The target was a putative catalytic core domain from a MazG-type NTP pyrophosphohydrolase, and the binder was an antibody Fv.

Target sequence: MNLDEKIKQHIPQDELLAQLAEECAELSQAALKLRRALTGINPTPVTAEEARKNLVEETADVYNVLGLLLDAEDNAEIYDIIRRKKARWVKRLEG

Starting design: VH: EVQLVESGGGLIQPGGSLRLSCVVSGFTYILYVDSWIRQAPGKGLEWVSVIFFLGATAYADSVKGRFTISRDSSQNTLYLQMNSLRAEDTAVYYCARETLFGTAWGQGTLVTVSS VL: DIQMTQSPSPLSASVGDRVTITCQASQDVYSFLNWYQQKPGKAPKLLIHDATSLMAGVPSRFSGSGSGTDFTFTISSLQPEDIATYYCQQTYGVKRTFGGGTKVEIK

Predicted structure:
């Protein structure tokens, strides 16, 4: 039994949804802190390098929870949506 | 460029086990889909298993319950654990990585299941 | 599961002929269909990505068209080095299934 299967045996779906919301809030905060470190307009006690490491960490936390919540059908659909949306975005910028 | 190298193939008796490895190197995109594909001697390409970027997996009916795909991201390595091997599993096994820009393949590793 | 029906299988043609291979999906796969060339003893080589996009370094005599369920792969003027087996693969579904292949031979 892999690590994801072990986690899901102990943590119900509604709790994973709550964890996703928490991790997304932390990721949002990390993004705003990196923006402040890069611009320097509103000083922050962390360097841009430290802020970027924190962004990467919070991104991994969101990824872990998404992997526990989403199955192969969801993954395939997400990949499709990304492919189509990126094509549309490039077209809008060029056009 | 993305490069994939398979290893772990060989001769095994029916009922035996093998683990195939696929080491991925070179530039890679964060959104990718990894697969194992096999080709029996003189036959066409058969999709075997997939692991998606968020970790979800799926299997061909012919291998479900016997084969397990996994990934070690720290080593950039894809695995196929093959248990309860049968003569019909004899094939060249390829790993492949799909990205938004195309699919890269390894050179393949031969698995022969024979008494 | 999405079945891919590929035809013809096999195919014989003369050097210089226009060669057409078709692939039909059992359900809509949008444009998420790849075309591969495989020569004996070698790994498959991706020629056409997402139905129509020619991979870098692939000769312009190769092309792909179609969307939805019906796809066509064309070699505008067959060359001796094009002797190979060609496969389609859909990459829309969870199971990334292949067509049965088309072995192209020179008459």

The site was mostly helical, running from Y63 to K86, with D4 nearby. Numbering is sequential along each chain; binder residues carry VH or VL, and all others belong to the target. All structures and binding effects here are model predictions, not experimental findings.

## Round 1: VL 32 and 92

With VL F32R and VL Y92F, the predicted interaction was preserved. VL F32 had packed against D80, R83 and R84. The arginine formed a salt bridge with D80 but put positive charge beside R83, while VL F92 only grazed D80 and VL T91 lost its hydrogen bonds to R83. Gains and losses may have cancelled, and the starting design remained the incumbent.

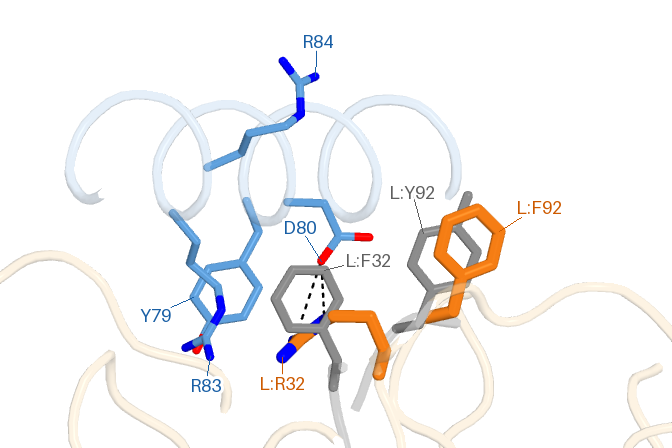
VL F32R and VL Y92F near Y79, D80, R83 and R84, with old side chains gray, new ones orange and target residues blue. Here and below, any dashes link polar atoms that lie close in one sampled model; a bond that most other predictions lack is treated as absent in the text.

## Round 2: VH 58 and VL 50

For VH A58L with VL D50N, we'd expect far weaker binding than the incumbent's. The complex could not be modelled reliably. VH A58 had only brushed A72, whereas VL D50 had formed a salt bridge with R83, so losing that charge was a plausible cause.

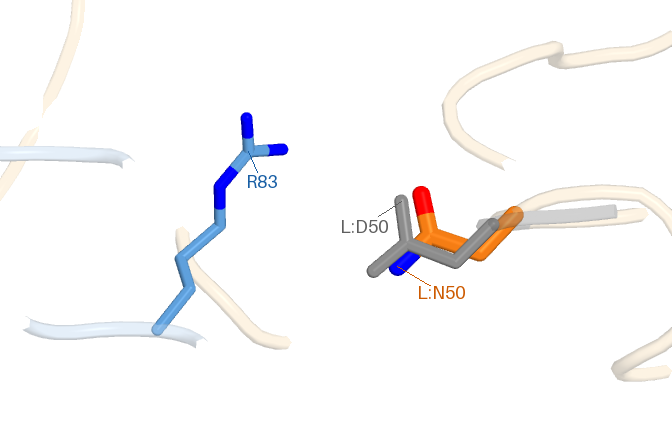
VL D50N beside R83.

## Round 3: VH 31 and 100

Combining VH L31P and VH L100V gave predicted parity, and neither was kept. Proline still packed against Y79 and I82. The shorter valine held R83 but no longer reached Y79 or K86, apparently at little net cost.

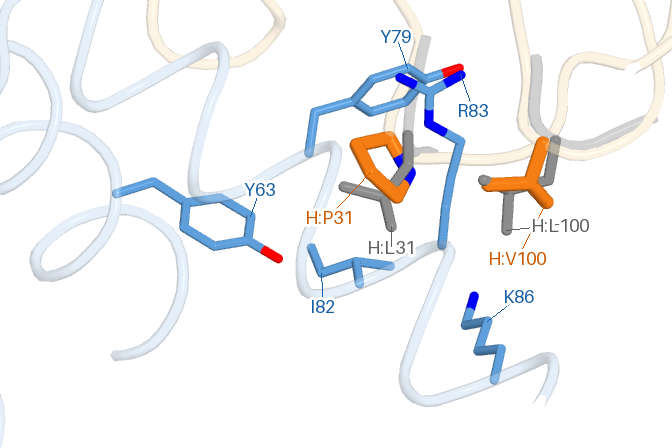
VH L100V and VH L31P with Y63, Y79, I82, R83 and K86.

## Round 4: VH 54 and 56

After VH L54W and VH A56N, predicted binding worsened sharply. No dependable pose emerged. VH L54 had nestled against Y63, L66 and N75, and VH A56 against D71 and A72, so larger side chains may have crowded this patch.

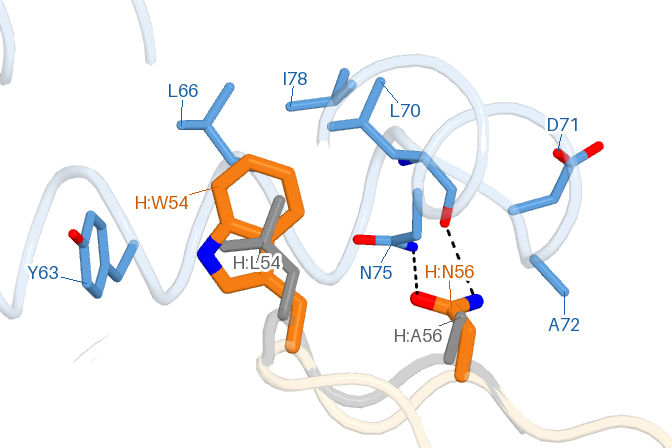
VH L54W and VH A56N with Y63, L66, L70, D71, A72, N75 and I78.

## Round 5: VH 56 and VL 94

In the VH A56P and VL V94K variant, the modelled interaction was greatly weakened. Both original residues had touched A72, and the variant's placement was uncertain. Proline could have strained the loop, or lysine could have fitted poorly where valine had met A72 and E73.

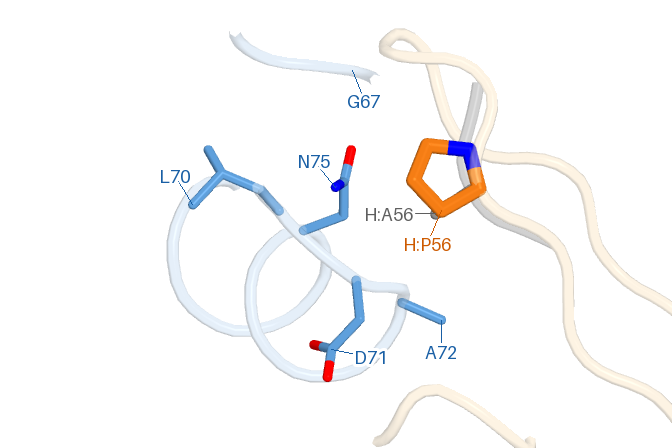
VH A56P with G67, L70, D71, A72 and N75.

## Round 6: VH 33 and 99

For VH V33I with VH T99S, we'd expect stronger binding, and this became the incumbent. Isoleucine packed on Y79 as valine had, and serine kept the backbone hydrogen bond to it. VH F52 gained contact with A72, but such small differences did not clearly explain the improvement.

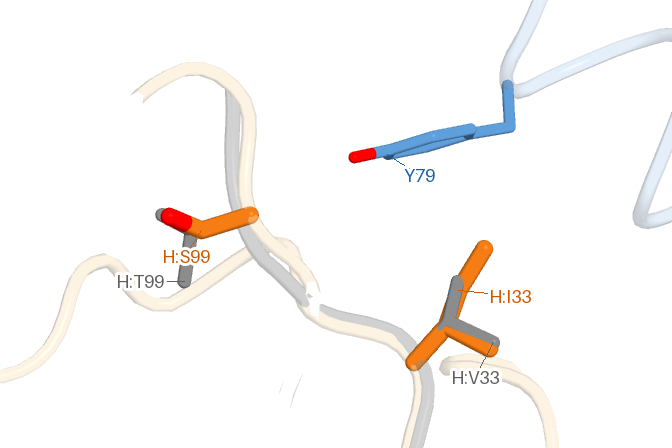
VH V33I and VH T99S around Y79.

## Round 7: VH 98 and 100

VH E98Y with VH L100V brought a large predicted loss. No convincing complex was found. Because VH L100V had been tolerated in round 3, suspicion fell on the tyrosine, which added bulk and removed a negative charge near Y79 and R83.

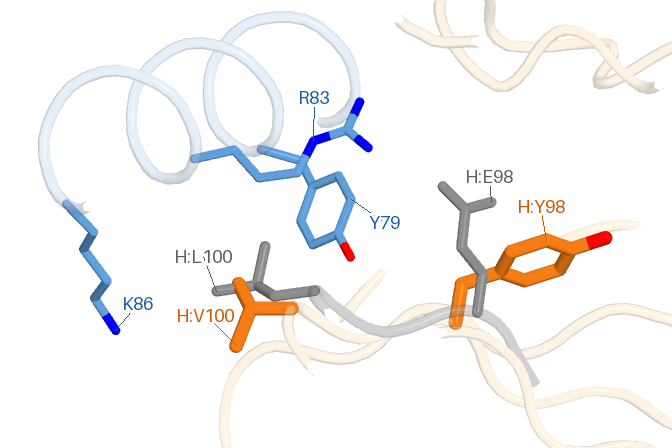
VH L100V and VH E98Y with Y79, R83 and K86.

## Round 8: VH 33, 55, 56 and VL 92

With VH I33V, VH G55R, VH A56G and VL Y92K, predicted binding improved, and all four were carried forward. Where glycine had barely reached N75, VH R55 formed a salt bridge with D4, hydrogen-bonded to the N64 backbone and packed against G67. VH G56 and VL K92 touched the target more lightly than their predecessors, and the restored VH V33 still met Y79. The arginine's long reach was the likeliest benefit, though it was not tested alone.

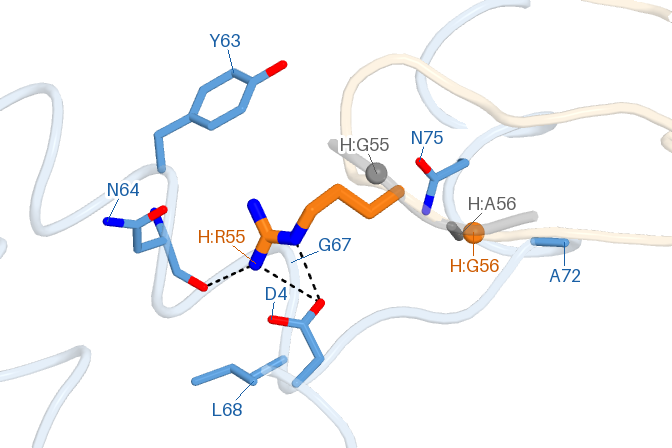
VH G55R and VH A56G with D4, Y63, N64, G67, L68, A72 and N75.

## Round 9: VH 29 and VL 31

In the VH Y29G and VL S31D variant, the computed interaction was strengthened, making it the new incumbent. Neither position had a steady contact just before or after the replacement, so the effect was probably indirect. Elsewhere, VH E98 gained a hydrogen bond to Y79, VH L31 regained its packing there, and VH G56 took over the backbone hydrogen bond to N75 from VH L54.

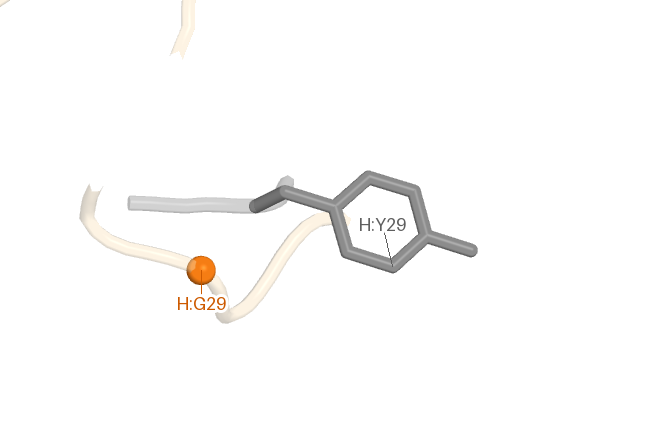
VH Y29G, with no target residue close enough to draw.

## Round 10: VH 52, 55 and VL 32, 91

For VH F52L, VH R55N, VL F32I and VL T91H together, we'd expect much weaker binding. Leucine still packed on N75 and A76, but asparagine lost the arginine's links to D4, N64 and G67. VL I32 only skimmed D80, R83 and R84, and VL H91 lacked the threonine's hydrogen bonds to R83. Both ends of the interface loosened, so no single replacement could be blamed.

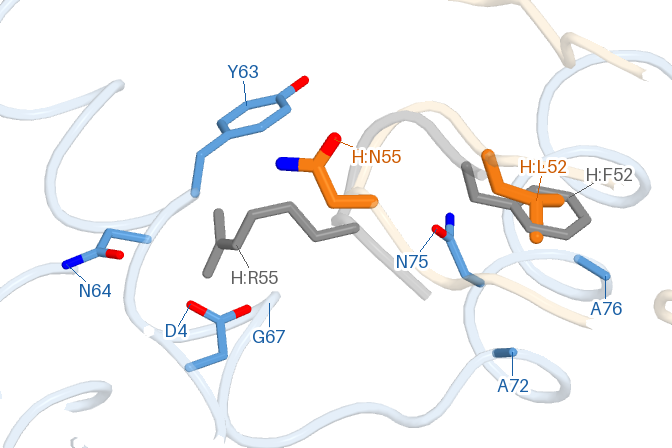
VH R55N and VH F52L with D4, Y63, N64, G67, A72, N75 and A76.

## Round 11: VH 52 and 54

Pairing VH F52L with VH L54H produced a steep predicted loss. The Fv found no trustworthy position on the target. VH F52 had covered N75 and A76, and VH L54 had lain against Y63, L66 and G67, a largely nonpolar patch that probably suited histidine less well.

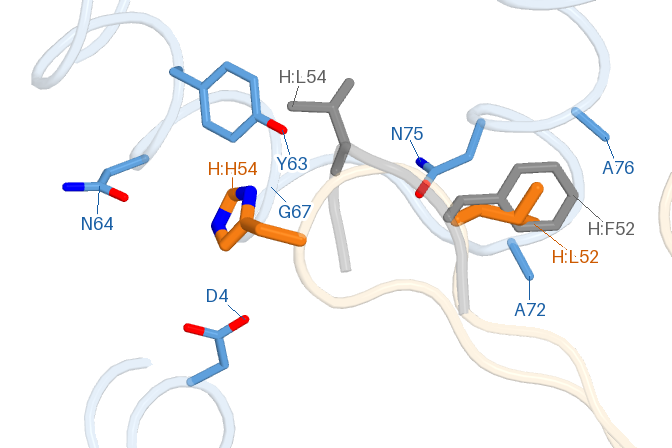
VH L54H and VH F52L laid onto the earlier design's pose, with D4, Y63, N64, G67, A72, N75 and A76.

## Round 12: VH 52 and VL 93

After VH F52W and VL G93V, modelled binding worsened greatly. Tryptophan added contacts with A72 and Y79, but valine lost the backbone hydrogen bond that VL G93 had made to D80. The salt bridge from VH E98 to R83 also disappeared. Extra packing did not seem to repay these polar losses.

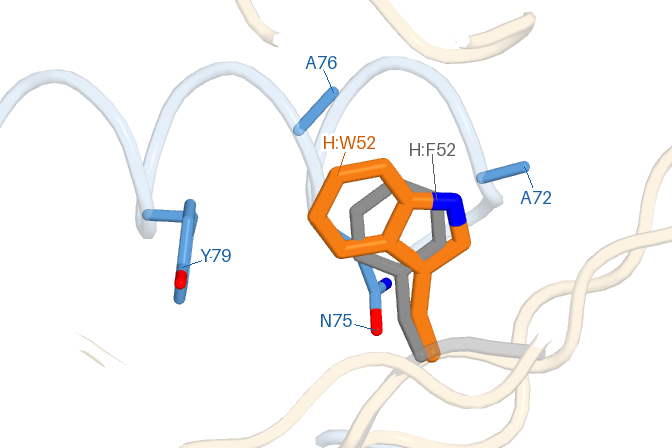
VH F52W with A72, N75, A76 and Y79.

## Round 13: VH 52 and VL 93

In the VH F52H and VL G93F variant, the predicted interaction was much weakened. Histidine kept the contacts with N75 and A76, but VH F53 lost its hold on Y63 and I78. The bond from VL 93 to D80 vanished again, and a new salt bridge from VL K92 to D80 did not compensate. That loop may have needed glycine's backbone freedom.

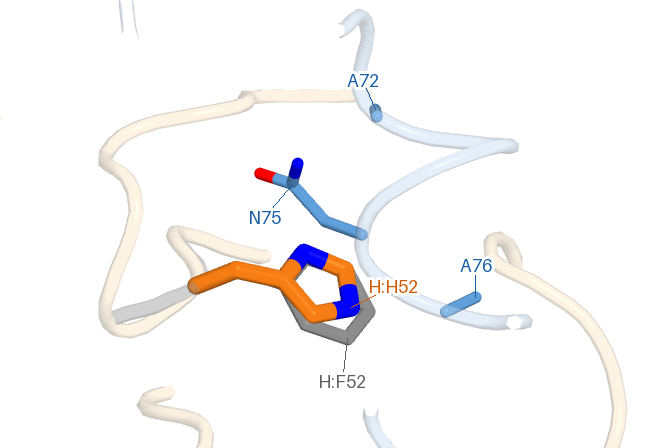
VH F52H with A72, N75 and A76.

## Round 14: VH 33 and VL 30

For VH V33I with VL Y30Q, we'd expect binding on par with the incumbent's, which stayed in place. Glutamine traded the tyrosine's packing on R84 for a hydrogen bond, and isoleucine again rested on Y79. VL K92 paired with D80 while VH E98 lost its bonds to Y79 and R83, perhaps an even exchange.

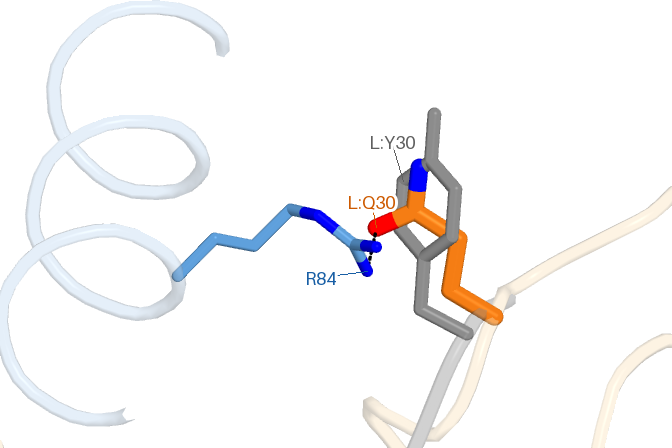
VL Y30Q beside R84.

## Round 15: VH 31 and 56

VH L31I with VH G56Q gave a predicted loss relative to the incumbent. Isoleucine kept the contacts with Y79 and I82. In place of glycine's backbone bond to N75, glutamine hydrogen-bonded to the G67 and L70 backbones and packed more widely. However, VH L54 and VH R55 lost contact with G67, and VH F53 lost its bond to Y63, suggesting that the loop had been displaced.

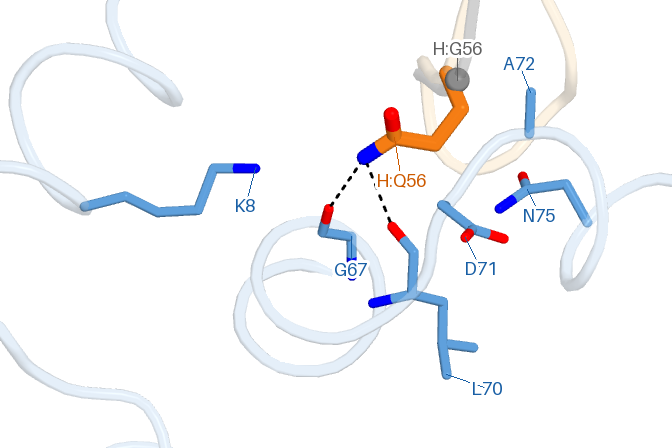
VH G56Q with K8, G67, L70, D71, A72 and N75.

## Round 16: VH 52 and 56

With VH F52S and VH G56R, computed binding worsened drastically. No credible pose was obtained. Serine removed the ring that had covered N75 and A76, while arginine added bulk where glycine had approached N75, and either could have unsettled the loop.

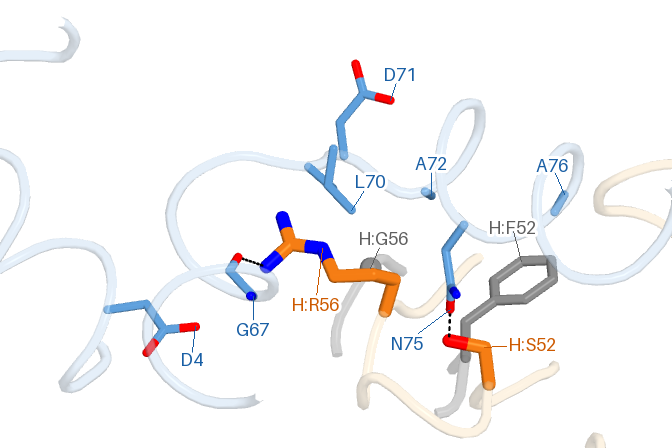
VH G56R and VH F52S with D4, G67, L70, D71, A72, N75 and A76.

## What the predictions favored

The round 9 design was best overall, with a confidently modelled interface and far better predicted binding than the start. It carried VH Y29G, VH G55R, VH A56G, VH T99S, VL S31D and VL Y92K.

Final design: VH: EVQLVESGGGLIQPGGSLRLSCVVSGFTGILYVDSWIRQAPGKGLEWVSVIFFLRGTAYADSVKGRFTISRDSSQNTLYLQMNSLRAEDTAVYYCARESLFGTAWGQGTLVTVSS VL: DIQMTQSPSPLSASVGDRVTITCQASQDVYDFLNWYQQKPGKAPKLLIHDATSLMAGVPSRFSGSGSGTDFTFTISSLQPEDIATYYCQQTKGVKRTFGGGTKVEIK

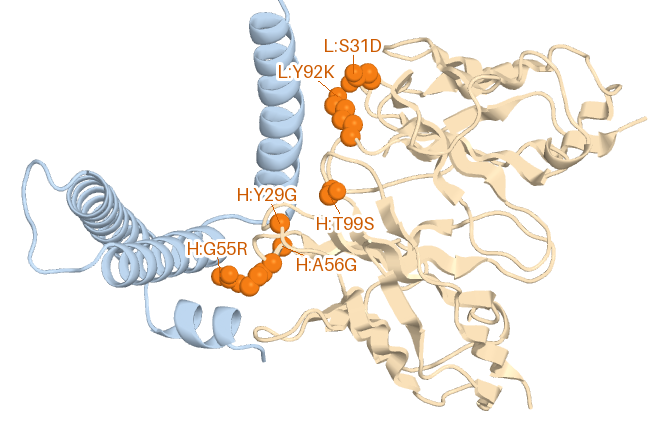
The final complex, with the target pale blue, the binder pale orange and side chains that differ from the start as orange spheres.

Most replacements came in groups, so individual preferences remained inferences. Around Y79 and I82, the predictions favored hydrophobic packing from VH L31, VH V33, VH F53 and VH L100, with some latitude at VH 31, 33 and 100. Around R83, they favored acids at VH 98 and VL 50, hydrogen bonds from VL T91 and an aromatic at VL 32, although arginine there was tolerated.

At the other end, they favored phenylalanine at VH 52 over N75 and A76, leucine at VH 54 against Y63 and L66, and arginine at VH 55 reaching D4. Glycine or alanine suited VH 56, and glycine suited VL 93, where the backbone bonded to D80. The changes to avoid were those that repeatedly accompanied predicted losses: replacing VH F52 or VH L54, and adding bulk at VH 56 or VL 93.